# Substitutions in a minibinder against the coenzyme F420-reducing hydrogenase delta subunit

The target was the delta subunit of coenzyme F420-reducing hydrogenase from Methanomicrobiales.

Target sequence: MDGLFPEIIIAGVGNELFGDDGFGPVVIRALADYELPDNVKAMDVGLGGPHLIFSMLDPEVTKKLIIVDAMDFGGKPGDVTKIPADLLPEGRGERYMDAHSGNLLDPIGRLKGKMDIVIIGCQPGYIPAPDSEDFALELSPEVQGAVPKTVTVILQELES

Starting binder sequence: SPDEKDVALLFLTYMKEKGIKEMTKKELREFVIKALGKYFTPVSVESKVGNIAYAFGVEGDDEKIKDQKKMDKYYNKLKQ

Folding the sequences together gives this model.
């Protein structure tokens, strides 16, 4: 009954301090250059993932959740794909959705049938290991090139 | 609006200038709110704080960001 919850959430997931894992946050920042409808809220949720996303939604008000993330779906670096939540692999999503301790797939399962959930994934080129070698503080050229394509996909989703 | 790299650089610069050797994740959150709170929703504060803490191997609010070598490496890289 209050207006605290948006009808459409665009959530960017990832960590800009780890190379191509920064894809989601970078896309959210790119969306700031666009005029989004008043019923849409774009947010950079970082590694907070499912818990932060669910703090900002109400299934009786929020009708669509668009998740933007780096995903290993076997494509070439910079490839962008749209995956309905119903088609996500069962089980732990760390390798696909959340490179860190959070598990996005289980909380999303509770929302199936209650709202439209779309994952927009970009195939990463390079995500450094937490303690390994050098830092990657920028998206790879291929993944950077995917940012405008992903914005287009998001805007098309807002019209459907 | 500041990105994660801007926040990380500001945080590490503050630690260097004040001679602070370690901060908890909770203290990092308080720093971000004080220094940059007008730019961020609570969700954005949590995302930036969580991402920065994770980069230093810190997850809990009371765990300390204290790896001086790693902080220096990030600072030097972010200053470029």

All structures and binding effects here were computed rather than measured, and could be mistaken.

## 1. D3T+G50E

The D3T+G50E variant was expected to bind far more strongly than the starting design. In a binder loop, D3 had sat near the target's E16, pairing negative charges, whereas T3 rested against the target's R29. The binder's E4 also lost its like-charge approach to E16, along with a hydrogen bond to that residue's backbone. In binder helix 3, G50 had made no steady contact, and E50 only grazed the target's L47 and G48.

Reduced repulsion was a plausible explanation, but neither substitution could be credited alone. Both entered the baseline, the best design so far.

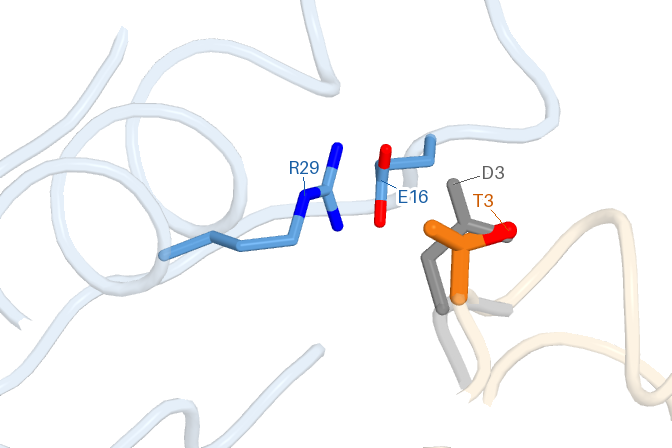
D3T near the target's E16 and R29, with the old side chain gray, the new one orange and target residues blue. Here and below, any dashes link polar atoms that lie close in one sampled model; the discussion ignores those that don't recur across predictions.

## 2. I52A+Y54E

The I52A+Y54E variant probably bound far worse than the baseline, according to the prediction. In binder helix 3, I52 had only brushed the target's L17, while Y54 had lain against the target's F18, L47, H100 and P130. The variant could not be placed reliably on the target. A charge on that largely nonpolar patch may have been costly, or shrinking I52 may have loosened the binder's own packing. Neither substitution was kept.

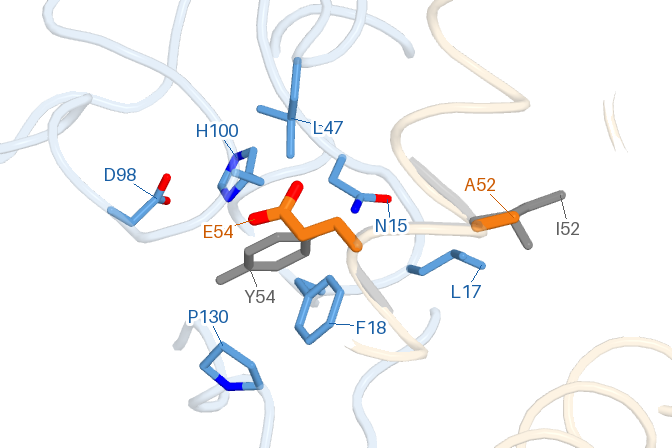
I52A+Y54E laid onto the baseline's pose, near target residues including L17, F18, L47, H100 and P130.

## 3. T3V

Bearing T3V, the binder was predicted to bind much less strongly. Its loop residue T3 had touched the target's R29, but with valine no trustworthy binding arrangement emerged. Valine has nearly threonine's shape, with a methyl replacing the hydroxyl, so lost polarity may have mattered, though the contacts did not explain so large a drop. T3 stayed.

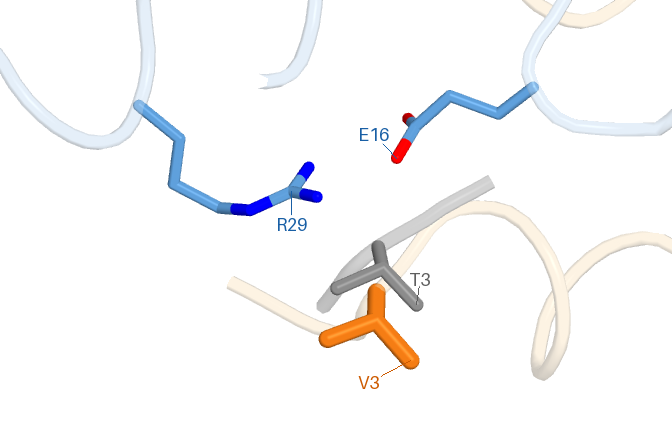
T3V with the target's E16 and R29.

## 4. K70W

For the K70W variant, expected binding was weaker than the baseline's. In binder helix 4, K70 had donated a hydrogen bond to the backbone of the target's P130. Tryptophan gave this up and leaned on the target's E133 and F135. Elsewhere, the binder's E4 regained its hydrogen bond to the target's E16 backbone but came near the negative charges of target residues E16 and D44. The new packing apparently did not offset the lost bond and added repulsion, and K70 was retained.

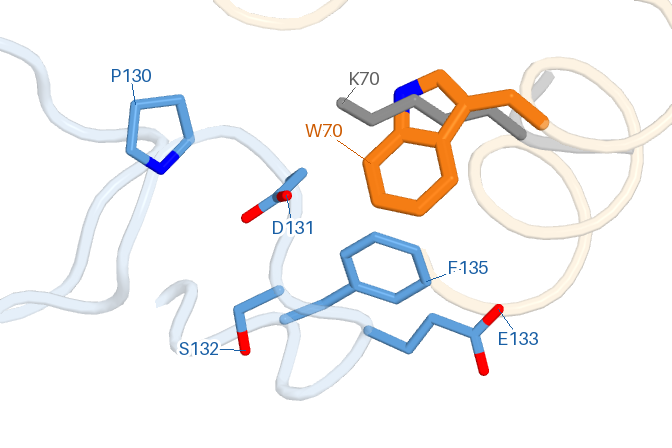
K70W beside the target's P130, E133 and F135.

## 5. K5V

The K5V variant likely bound the target worse, as modelled. In binder helix 1, K5 had packed against the target's L137, hydrogen-bonded to its backbone and formed a salt bridge with the target's E138. Valine, short and uncharged, scarcely reached the target's L17 and L137. A hydrogen bond appeared between binder Y54 and target H100, and a salt bridge between binder K73 and target E133, but these seemingly could not replace lysine's reach and charge. The baseline kept K5.

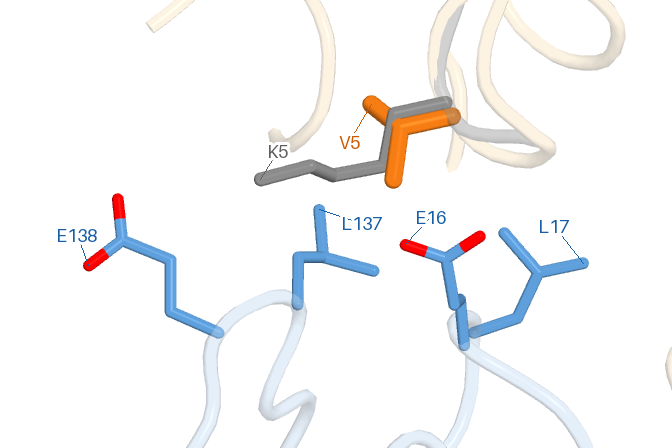
K5V with the target's L17, L137 and E138.

## 6. A55V

With A55V, the binder's computed binding was far weaker. A55, in binder helix 3, had sat against the target's F18, and the valine variant had no dependable placement from which to read contacts. Valine's branched side chain may have crowded a spot that fitted only a methyl group, and it also suits helices less well than alanine. The substitution was dropped.

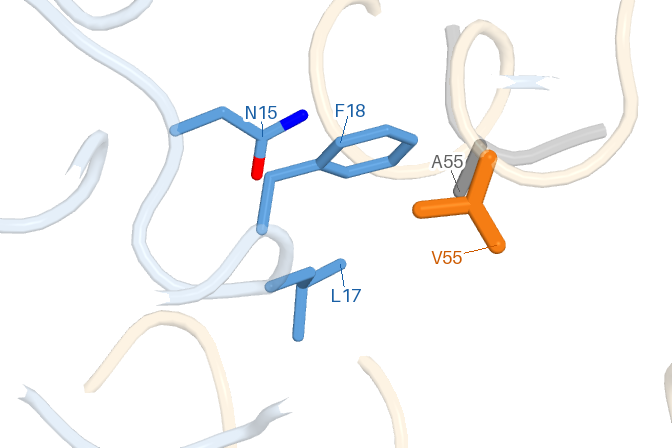
A55V near the target's N15, L17 and F18.

## 7. E4L

For the E4L variant, binding was expected to be stronger than the baseline's. Both side chains, in binder helix 1, packed against the target's E16 and L17. Leucine probably suited them better because it offered L17 a nonpolar partner and brought no negative charge toward E16. Meanwhile, binder K73 gained a salt bridge with target E133, and binder K5 stopped packing against target L137. E4L was carried forward.

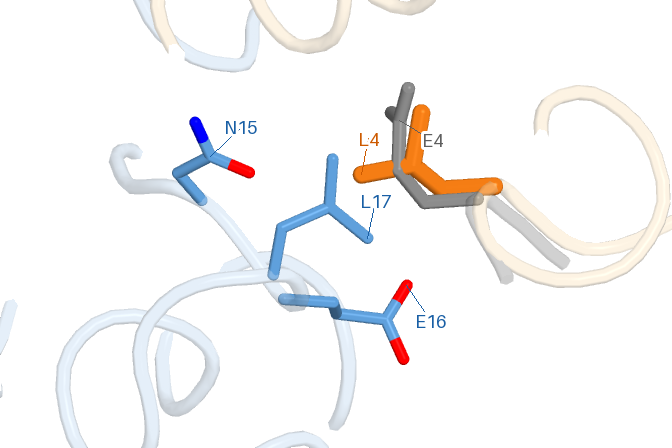
E4L beside the target's N15, E16 and L17.

## 8. Y74M

The Y74M variant was predicted to bind about as well as the baseline. In binder helix 4, methionine met the target's F135 as tyrosine had, suggesting that this contact did not require an aromatic ring. Binder K5 regained its packing with target L137 and binder K70 added a hydrogen bond to the target's S132 backbone, while binder K73 lost its salt bridge with target E133. The baseline was unchanged.

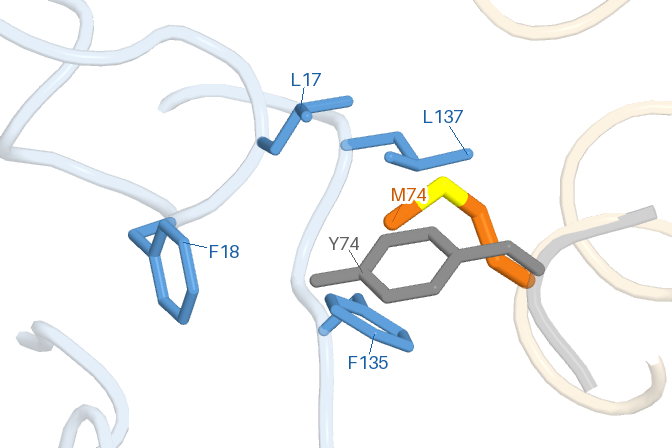
Y74M among the target's L17, F18, F135 and L137.

## 9. Y74L

Bearing Y74L, the binder held the target more strongly in the prediction. Leucine kept the contact with the target's F135 and also reached the target's L17, which neither tyrosine nor methionine had packed against. Its branched, nonpolar shape may have fitted better between the two.

Other binder residues adjusted too. K5 packed against target L137, K70 met target F135, and K77 exchanged its L137 contact for a hydrogen bond to the F135 backbone, while K73 lost its salt bridge with target E133. Y74L joined the baseline.

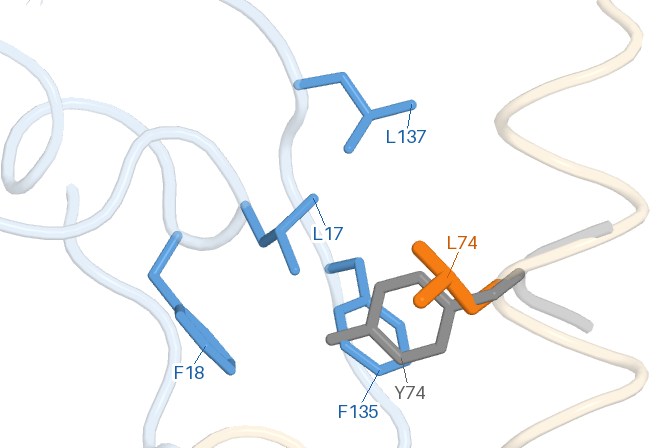
Y74L among the target's L17, F18, F135 and L137.

## 10. F40A

For the F40A variant, expected binding was stronger than the baseline's. Neither residue at this binder loop position touched the target steadily. In the adjoining helix 3, however, V43 gained packing against the target's V45, and E50 against the target's L47. Removing the bulky ring may have let that helix settle closer, an indirect effect that the contacts could only suggest. F40A was kept.

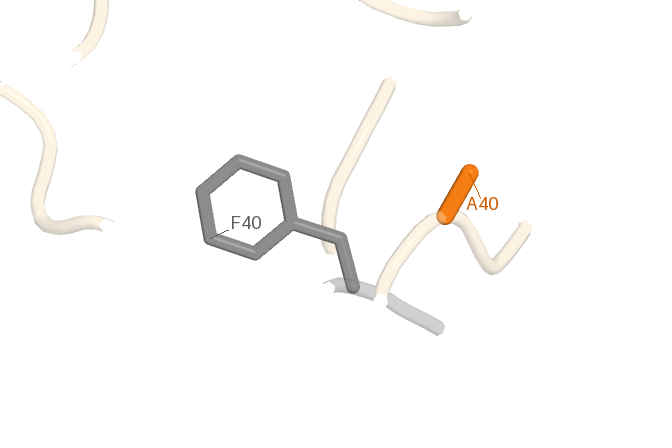
F40A, with no target residue close enough to be drawn.

## 11. K70R

The K70R variant probably bound about as well as the baseline, by the prediction. Arginine preserved lysine's hydrogen bond to the target's P130 backbone and its contact with target F135, and added a bond to the target's S132 backbone. Binder K73 also replaced binder K77 in packing against F135. Taken with K70W, this suggested that a flexible, positive donor able to reach P130 was sufficient. Lysine remained in the baseline.

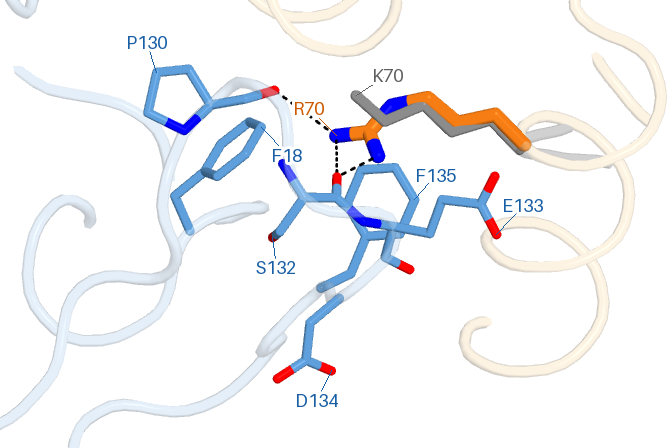
K70R near the target's P130, S132 and F135.

## 12. N51M

With N51M, the binder was predicted to bind far less strongly. In binder helix 3, the N51 side chain had hydrogen-bonded to the backbones of the target's G14 and L47. Methionine lost those bonds, though it kept the main-chain bond to target N15 and lay against target N15, G46 and L47. Binder E50 also lost its packing with L47.

Covering polar backbone groups without giving them partners is generally costly, which may explain why packing could not replace the amide. N51 stayed.

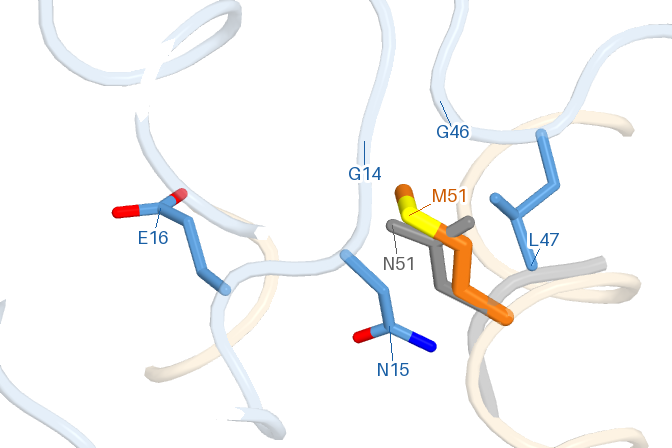
N51M with the target's G14, N15, G46 and L47.

## 13. T3W

For the T3W variant, binding was expected to be on par with the baseline's. Tryptophan rested against the target's R29 just as threonine had, so this binder loop position apparently had room to spare. Both residues are neutral and, unlike valine, carry a polar group, but no hydrogen bond to the target showed that this mattered. T3 was retained.

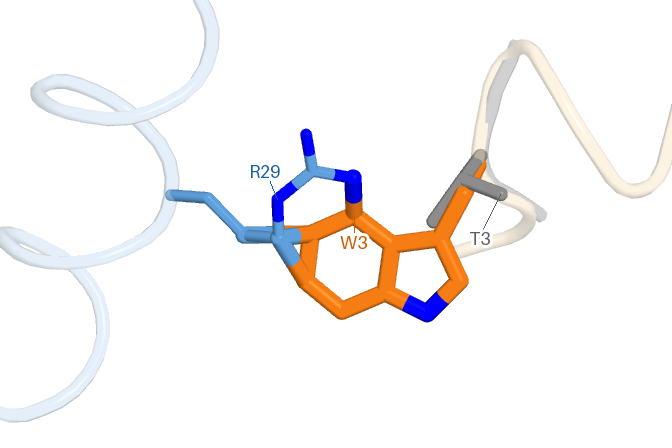
T3W beside the target's R29.

## 14. Y54M

The Y54M variant bound about as well as the baseline, as far as the modelling could tell. In binder helix 3, tyrosine had covered the target's F18, L47 and P130, whereas methionine kept only L47. A nonpolar contact with L47 may therefore have been enough. That reading was compatible with I52A+Y54E, though it did not establish which substitution had caused that drop. Y54M was not adopted.

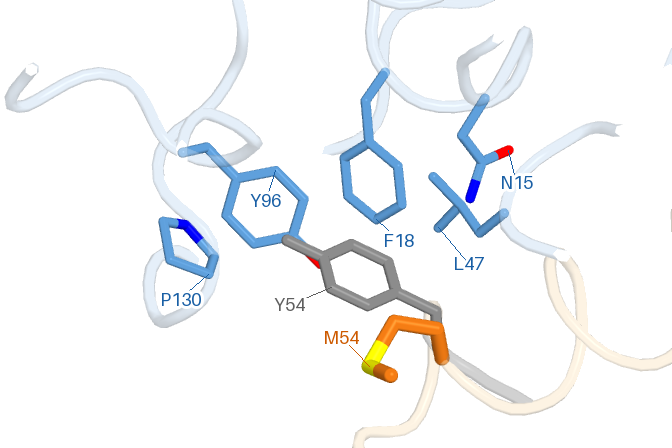
Y54M near target residues including F18, L47 and P130.

## 15. P42E+S47A

Bearing P42E+S47A, the binder had essentially unchanged predicted binding strength. In binder helix 3, E42 packed against the target's L52, which proline had only skimmed. A47 kept serine's contact with the target's V45 but, lacking a hydroxyl, lost the hydrogen bond to the target's D44 backbone. The substitutions may each have been neutral or may have cancelled out. Neither was carried forward.

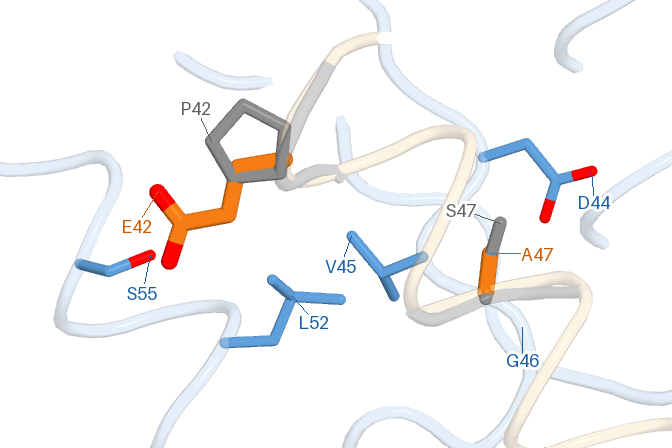
P42E+S47A with the target's D44, V45 and L52.

## 16. D67G

For the D67G variant, expected binding roughly matched the baseline's. D67, in a binder loop, had sat near the target's similarly charged E133, and glycine made no lasting contact. The repulsion may have been weak, or glycine's flexibility may have offset the relief. D67 stayed.

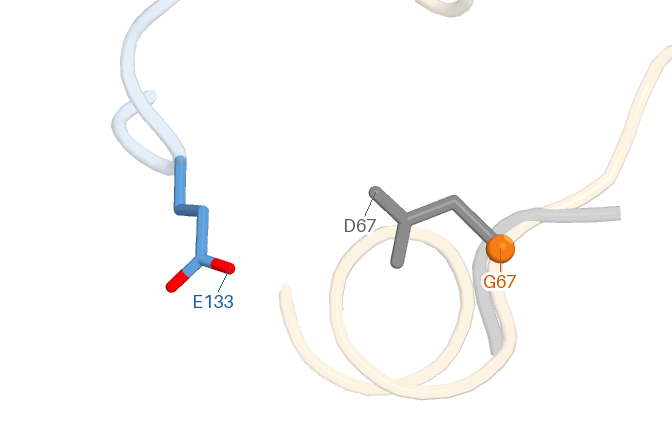
D67G near the target's E133.

## The best design and what the predictions favored

The best design carried D3T+E4L+F40A+G50E+Y74L. It was predicted to bind far more strongly than the starting design, and its interface was modelled with confidence.

Final binder sequence: SPTLKDVALLFLTYMKEKGIKEMTKKELREFVIKALGKYATPVSVESKVENIAYAFGVEGDDEKIKDQKKMDKLYNKLKQ

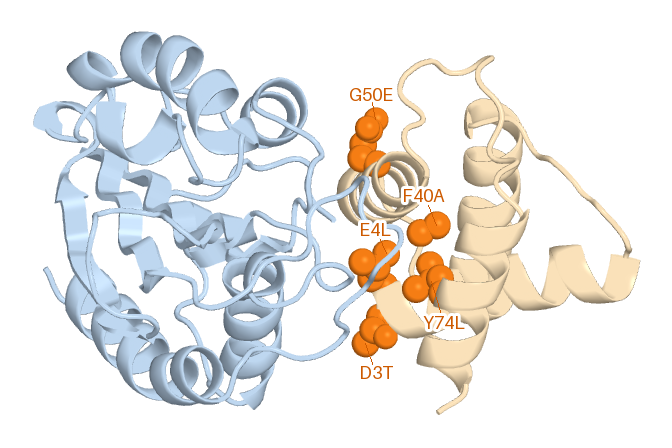
The whole final complex, with the target pale blue, the binder pale orange and side chains that differ from the start as orange spheres.

The predictions favored a binder that gave the target's loop backbones hydrogen-bond partners. On the binder, that meant asparagine at 51 for target G14 and L47, lysine at 5 for target L137 and the charge of E138, and lysine or arginine at 70 for target P130. In the final complex, binder K73 and K77 also formed salt bridges with target D134.

They also favored well-fitted nonpolar side chains: leucine at binder position 4 against target L17, leucine at 74 between target L17 and F135, a small alanine at 55 against target F18, and tyrosine or methionine at 54 over target L47. Away from direct contact, alanine was preferred to phenylalanine at binder position 40. Position 3 accepted threonine or tryptophan, although the gain from T3 and E50 was seen only with the pair.

The predictions argued against replacing the polar side chains at binder positions 5, 51 and 70 with hydrophobic ones, against valine at 3 or 55, and against combining I52A with Y54E. They also appeared to disfavor acidic binder side chains beside the target's E16.